Substitutions in a minibinder against a LicD/FKTN/FKRP nucleotidyltransferase domain-containing protein

The target was a bacterial LicD/FKTN/FKRP nucleotidyltransferase domain-containing protein.

Target sequence: MSGKYRLDSRNADIAVRMLEEVTSIFEEYGIKYVLTAGTLLGIYRENRLLPWDNDLDLRVFREDADQIIRVISKINRTGYLVRVRYQKKKDPPLKLDEVRIIKIYNRKYLFTKGEVMMDCFIATRHEEQYVWSCGGLKHYTKKSVPARFYDKCDSLTFKGKRYSIPSHIDDYLTFRYGDWKTPQEKWDYRRDDGAIIYSRVIAEEKEKSK

Starting binder sequence: MTKLEFVVEKLTKEAVEAWRNEVDDDVEEVFSHYGDIKIKVDGKLYEVKFIIIFNNGTKEAEVTAKVKEIPKQ

Predicted complex (target, then binder):
Amino acid sequence: MSGKYRLDSRNADIAVRMLEEVTSIFEEYGIKYVLTAGTLLGIYRENRLLPWDNDLDLRVFREDADQIIRVISKINRTGYLVRVRYQKKKDPPLKLDEVRIIKIYNRKYLFTKGEVMMDCFIATRHEEQYVWSCGGLKHYTKKSVPARFYDKCDSLTFKGKRYSIPSHIDDYLTFRYGDWKTPQEKWDYRRDDGAIIYSRVIAEEKEKSK
Amino acid sequence: MTKLEFVVEKLTKEAVEAWRNEVDDDVEEVFSHYGDIKIKVDGKLYEVKFIIIFNNGTKEAEVTAKVKEIPKQ
């Protein structure tokens, strides 16, 4: 589930701080990550977070999942609320009941989440690919990229901090986003991502009461 | 009950109510972590970590509260 609010003006400053603080924690605790999706596009193409984007996006990896869970208290102490999503569909190589998404929100007040959200999607290496899933109760999307994009990482500097990015970055962006050099405000993760293996609608009966 | 237990129980109720106002139906199961909630009881500082587990099938929430005394600065 992507964020509900755009990364414009006031939220952009909060998002830059969240990106710096969360990735610094990951680096301190040996957690591998790369920038991905709109976060990577905006920073690489335009040296900014995209104002029409809804959230921050990181790629993280199965071998680090337990360590990510262990540092949740540190992330909380830095000012963030954390929500953990589990794999509820048996879909090899993705295993039922393993952690699949870590969502991090700025904290507005005590128990209230703010408007800025970061998604950390856990990818599993399998047969020269990295595989993950996204979506929720309404839609489920399985994705993969060739392993070479994440087996080694490059870096870039944004606002004075160095961030990890996929290797072969132009090829990676072309693979996922096609003509990525042309800005596109409407991009549907269920339809437009070149990494899609498949995407499908999940049962709808539970949606009606909203 | 102790004063600490009473304060923690009150915060637990507040956490559940705040969570109920923000539940997103587009989730399977959610483990919400609210760590680094600081309280002071009888001159001692404590950190409370709340984990709220929402089950979208049953629409029920369970709360775990872990309390640790922390040193003064």
């Amino acid at each position: 589930m992507s964020g509900k609010y755009r990364l414009d003006s006031r939220n952009a400053d909060i998002a830059v701080r969240m990106l710096e603080e969360v990735t610094s924690i990951f680096e301190e605790y040996g957690i591998k990550y790369v920038l991905t999706a709109g976060t990577l596009l905006g920073i690489y193409r335009e040296n900014r977070l995209l104002p029409w984007d809804n959230d921050l996006d990181l790629r993280v990896f199965r071998e680090d999942a337990d360590q990510i869970i262990r540092v949740i208290s540190k992330i909380n102490r830095t000012g963030y609320l954390v929500r953990v999503r589990y794999q509820k569909k048996k879909d090899p190589p993705l295993k039922l009941d393993e952690v699949r998404i870590i969502k991090i929100y700025n904290r507005k007040y005590l128990f209230t989440k703010g408007e800025v959200m970061m998604d950390c999607f856990i990818a599993t290496r399998h047969e020269e690919q990295y595989v993950w899933s996204c979506g929720g109760l309404k839609h489920y999307t399985k994705k993969s990229v060739p392993a070479r994009f994440y087996d080694k990482c490059d870096s870039l500097t944004f606002k004075g901090k160095r961030y990890s990015i996929p290797s072969h970055i132009d090829d990676y962006l072309t693979f996922r986003y096609g003509d990525w050099k042309t800005p596109q405000e409407k991009w549907d993760y269920r339809r437009d991502d070149g990494a899609i293996i498949y995407s499908r609608v999940i049962a709808e009966e539970k949606e009606k009461s909203k | 009950m102790t004063k600490l237990e009473f304060v923690v129980e009150k915060l637990t109720k507040e956490a559940v109510e705040a969570w109920r106002n923000e539940v997103d139906d587009d989730v399977e199961e959610v483990f919400s972590h609210y760590g680094d909630i600081k309280i002071k009881v009888d001159g001692k500082l404590y950190e409370v970590k709340f984990i709220i587990i929402f089950n979208n099938g049953t629409k029920e929430a369970e709360v775990t509260a872990k309390v640790k005394e922390i040193p003064k600065q």

All structures, and every gain, loss or lack of change, were computed rather than measured.

1. D36->P caused a large decrease in predicted affinity, and the starting design remained the current lead. The aspartate, in a binder loop, had rested against N76 and R77 on a target helix; with proline, the binder could not be placed reliably. Proline restricts the backbone and removes its amide hydrogen, which this version of the loop may not have accommodated.

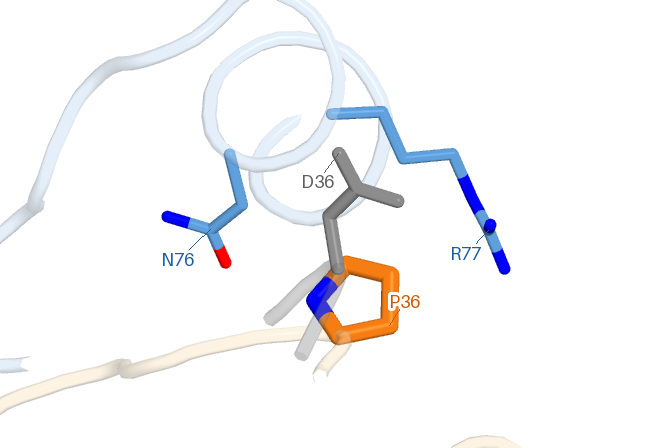
D36->P near target N76 and R77, with the old side chain in gray, the new one in orange and target residues in blue. Here and below, any dashes link polar atoms that lie close in one sampled model; the description keeps to bonds found in a majority of the models.

2. A18->V left predicted affinity essentially unchanged and was not kept. In the binder's first helix, alanine had sat against target F111, whereas the larger valine only grazed it. Elsewhere, binder D25 gained a salt bridge to target K138 while binder E22 lost one to target R83, among other exchanges that may have cancelled out.

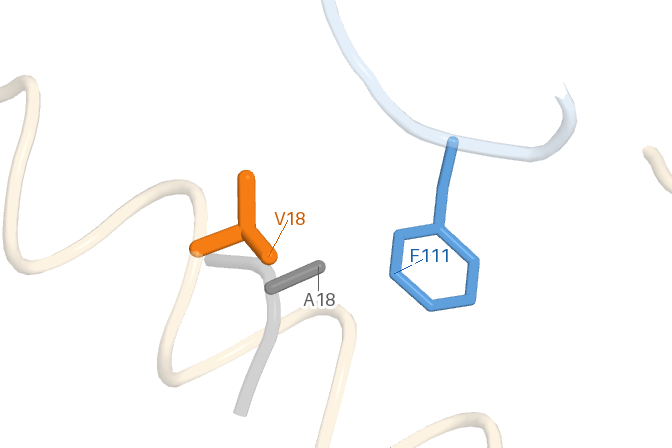
A18->V beside target F111.

3. With E28->W, the complex was predicted to be about as stable as before, so glutamate stayed. This loop residue had touched target K88 and formed a salt bridge with target R100. Tryptophan spread across target Q87, K88, K89, R100, G136 and Y140, but the broader contact perhaps only made up for the lost charge pair.

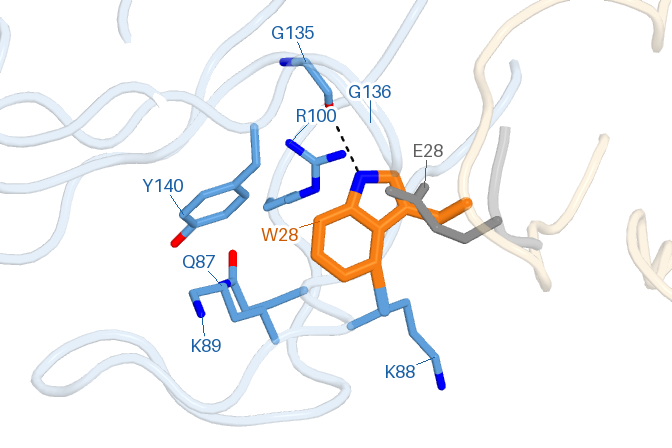
E28->W among target Q87, K88, K89, R100, G135, G136 and Y140.

4. S32->F was predicted to destabilize the complex severely and was dropped. Serine, in the binder's first strand, had made only light contact with target V82 and R83, and the phenylalanine design had no dependable binding geometry. There was probably too little room for a ring so close to the target strand.

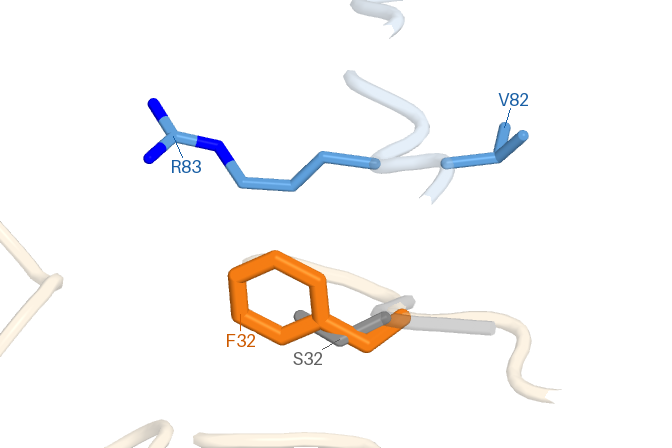
S32->F next to target V82 and R83.

5. D36->Y increased predicted affinity, and this design became the current lead. Tyrosine kept the contacts with target N76 and R77, and its backbone gained a hydrogen bond to target R107. An aromatic ring can lie along amide and arginine side chains, which may have helped outweigh the loss of binder E22's salt bridge to target R83 and binder K49's hydrogen bond to target S73.

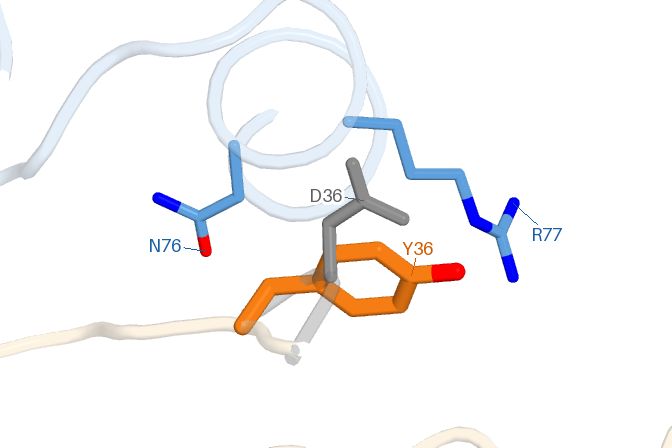
D36->Y with target N76 and R77.

6. After I37->M, predicted affinity decreased, so isoleucine was retained. Both side chains reached target F111 from the binder's second strand, although binder D26 lost a hydrogen bond to the backbone of target K138. The local contacts did not explain the decline; possibly the stiffer, branched isoleucine fitted the ring better than flexible methionine.

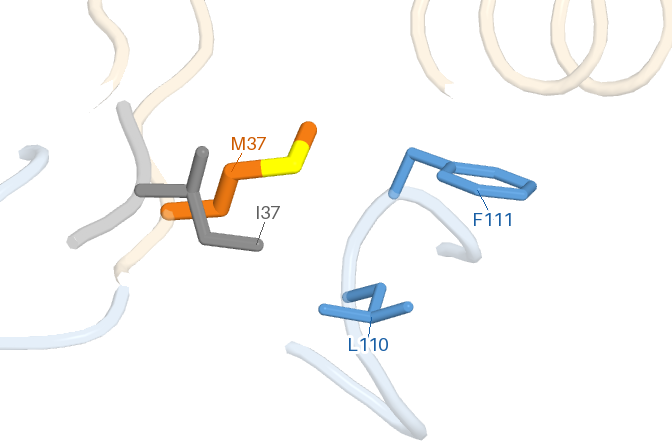
I37->M near target L110 and F111.

7. G35->P made no appreciable difference to predicted affinity, and the current lead stood. The loop glycine had scarcely reached target N76. Proline instead met target F111, and neighbouring binder Y34 gained side contact with target V82. The loop evidently tolerated a rigid residue here without profiting from the added contacts.

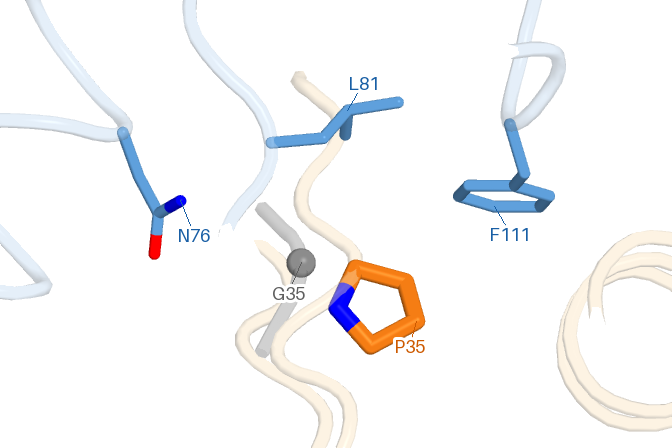
G35->P with target N76, L81 and F111.

8. Y34->M sharply decreased predicted affinity and was discarded. Methionine preserved the loop tyrosine's contacts with target I72 and V84, along with its backbone hydrogen bonds to target N76 and V82. Binder A18 lost its contact with target F111, but binder K49 also moved away from the like charge of target R77. These changes did not account for so large a drop.

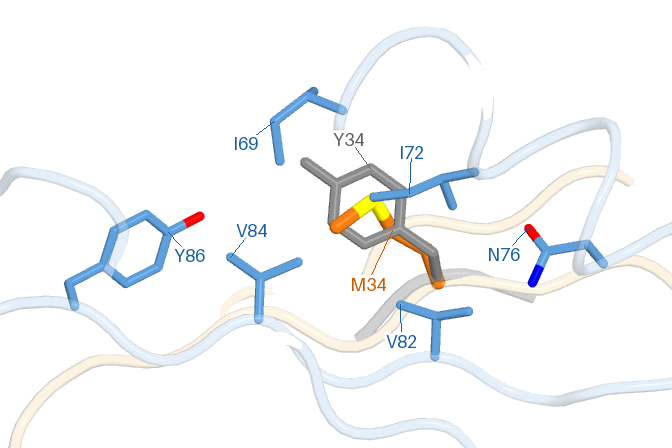
Y34->M among target I69, I72, N76, V82, V84 and Y86.

9. Together, F31->V and G35->P produced a large increase in predicted affinity, and both joined Y36 in the current lead. The binder shifted on the target. Where phenylalanine had leaned on target R83, valine touched target Y86 and took over from binder S32 the backbone pairing with target V84. Proline nestled against target G79, Y80, L81 and R107, where glycine had only skimmed target N76. Valine suits a strand and may have favored the new register. Proline alone had been neutral, but valine was never tried alone, so the gain could have needed both.

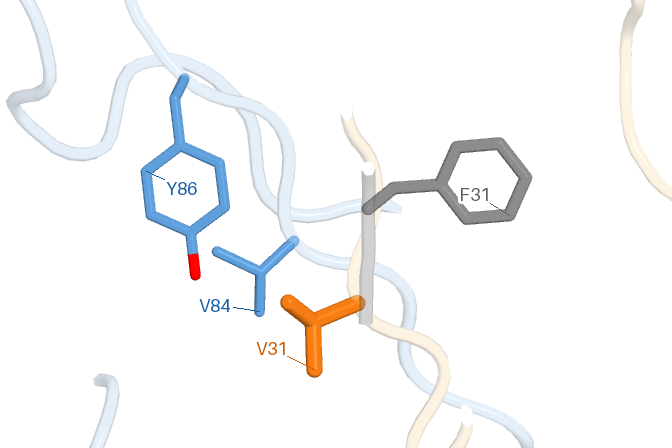
F31->V near target V84 and Y86, with the old binder laid onto the new pose.

10. P35->Y was predicted to destabilize the complex, and proline stayed. Tyrosine kept target L81 and reached target F111, but gave up target G79, Y80 and R107. The binder moved again, and its S32 resumed backbone pairing with target V84, suggesting that the compact proline had helped hold the newer register.

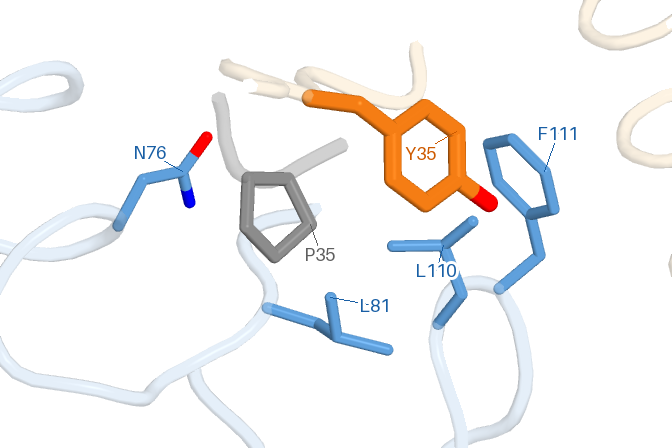
P35->Y near target N76, L81, L110 and F111, with the old binder superimposed on the new pose.

11. Predicted affinity held steady with G57->I, which was not carried forward. Neither residue made a persistent target contact from this binder loop. Binder E28 picked up a contact with target G136, but the added hydrophobic side chain apparently had nothing to bury itself against.

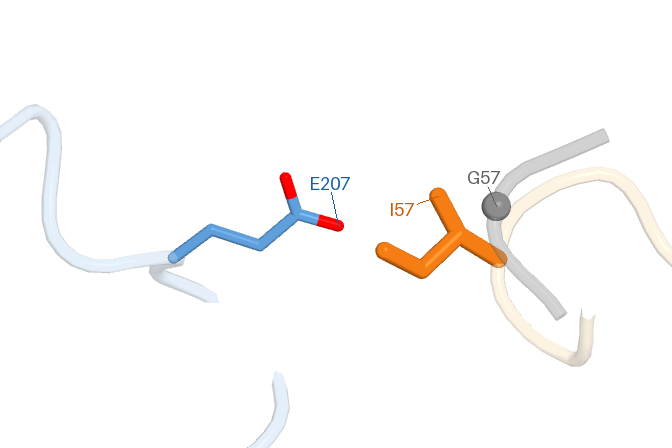
G57->I with target E207.

12. Y36->P had a neutral effect on predicted affinity, and the current lead kept tyrosine. Proline still lay against target N76 and R77, losing only the contact with target S73. The same residue had been very damaging in the first design, so its effect depended on context. With binder V31 and P35 present, the loop may already have had a shape that proline could adopt.

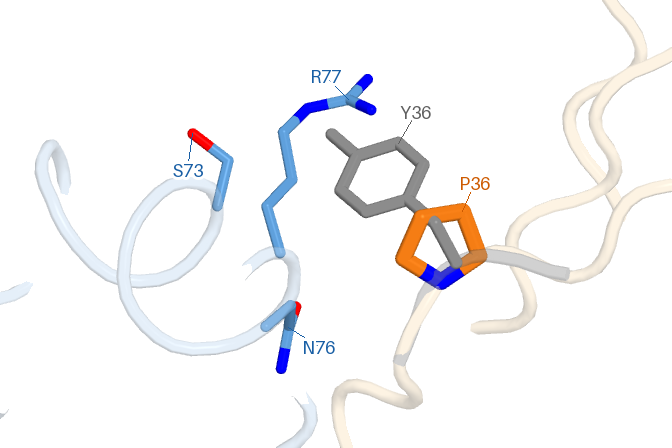
Y36->P beside target S73, N76 and R77.

13. The pair H33->A and Y34->D greatly decreased predicted affinity and was rejected. In the current lead, binder H33 occupied the site once held by binder Y34, touching target I72 and V82 and making backbone hydrogen bonds to target N76 and V82. The tyrosine had moved onto target L81. Without the two rings, no reliable complex emerged. Lost cover of this hydrophobic patch and a charge placed beside it were both plausible causes, but the substitutions could not be separated.

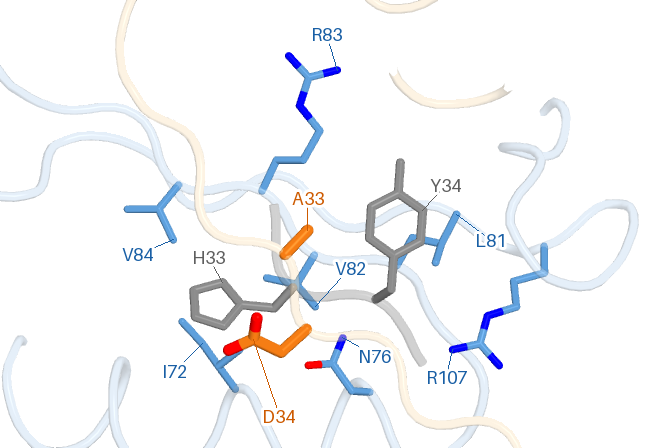
H33->A and Y34->D among target I72, N76, L81, V82, R83, V84 and R107.

14. Combining D25->F with E47->I decreased predicted affinity, and neither was kept. Binder loop position 25 only brushed target L137 with either side chain. In the binder's third strand, E47 had formed a salt bridge with target R77, whereas isoleucine made no lasting contact. That loss was a plausible cause, although a cost from the phenylalanine could not be excluded.

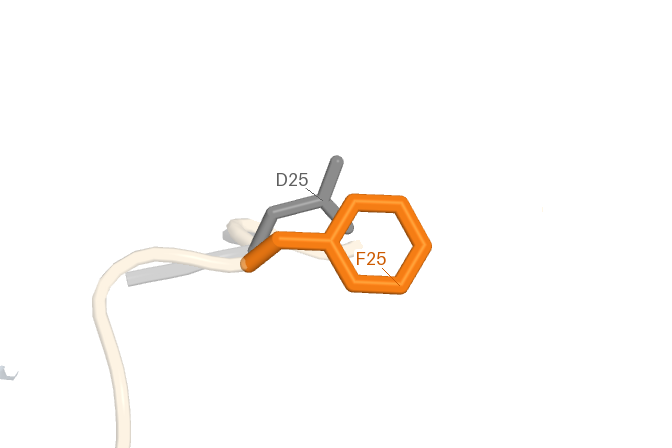
D25->F, with no target residue close enough to be drawn.

15. H33->S with Y34->E was predicted to destabilize the complex strongly, leaving the current lead in place. Serine retained only a glancing contact with target V82 and lost the histidine's backbone hydrogen bonds. Glutamate left target L81 for the fringes of target S73 and N76. Contacts rearranged elsewhere too, with binder L11 leaving target F111 and binder P35 meeting it. As in the thirteenth design, small or acidic replacements seemed poorly suited to this patch when made together.

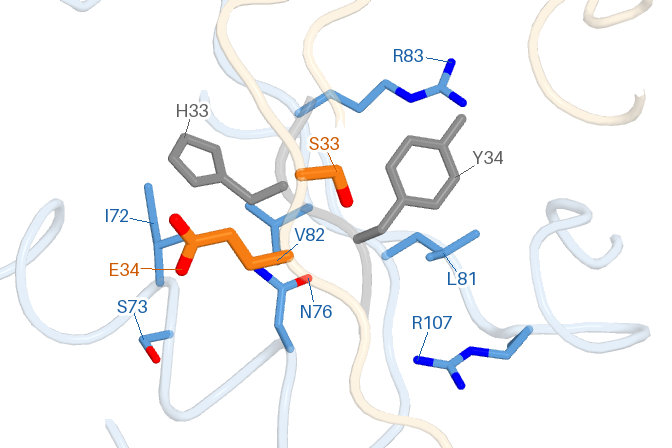
H33->S and Y34->E among target I72, S73, N76, L81, V82, R83 and R107.

16. W19->V increased predicted affinity and was adopted into the current lead. From the binder's first helix, both residues made only marginal contact with target R83, so the benefit was probably indirect. Binder Y34 gained hydrogen bonds to target R83 and the backbone of target F111, perhaps because removing the bulky indole gave it room. Binder E29 also moved from target Y86 to target K88, away from the like charge of target D97.

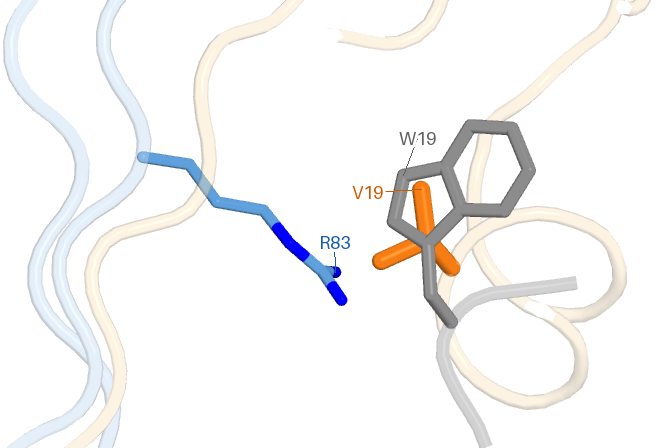
W19->V near target R83.

The sixteenth design was the best overall. It carried W19->V, F31->V, G35->P and D36->Y, with a confidently modelled interface and a large increase in predicted affinity over the start.

Final binder sequence: MTKLEFVVEKLTKEAVEAVRNEVDDDVEEVVSHYPYIKIKVDGKLYEVKFIIIFNNGTKEAEVTAKVKEIPKQ

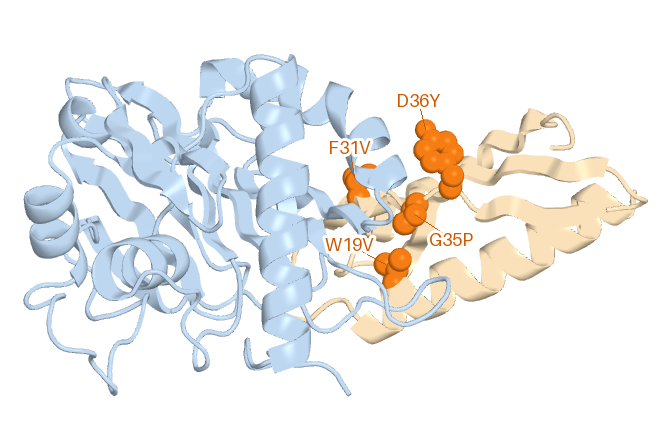
The whole final complex, with the target in pale blue, the binder in pale orange and side chains that differ from the start as orange spheres.

Against this target, the predictions favored a binder strand paired with the target backbone at V82 and V84, followed by a loop fitted against the neighbouring target helix. The preferred binder segment had valine at 31, a small serine at 32, histidine at 33, tyrosine at 34 and proline at 35. At 36, tyrosine outperformed aspartate, while proline was tolerated only in the design that already had V31 and P35.

Around that core, the favored design surrounded target F111 with mostly nonpolar binder residues, including L11, A15, A18, Y34, I37 and F50, and had valine rather than tryptophan nearby at 19. Acidic side chains met the target's basic ones: binder E22 with target R83, binder E28 with target R85 and R100, binder E29 with target K88, and binder E47 with target R77. Not every pair appeared essential, since tryptophan at 28 had been neutral in the starting binder.

The predictions argued against a bulky ring at binder position 32 or 35, methionine at 34 or 37, a small residue at 33 combined with an acid at 34, and making D25 and E47 hydrophobic together. Extra hydrophobic bulk at 18, 28 or 57 brought no predicted benefit.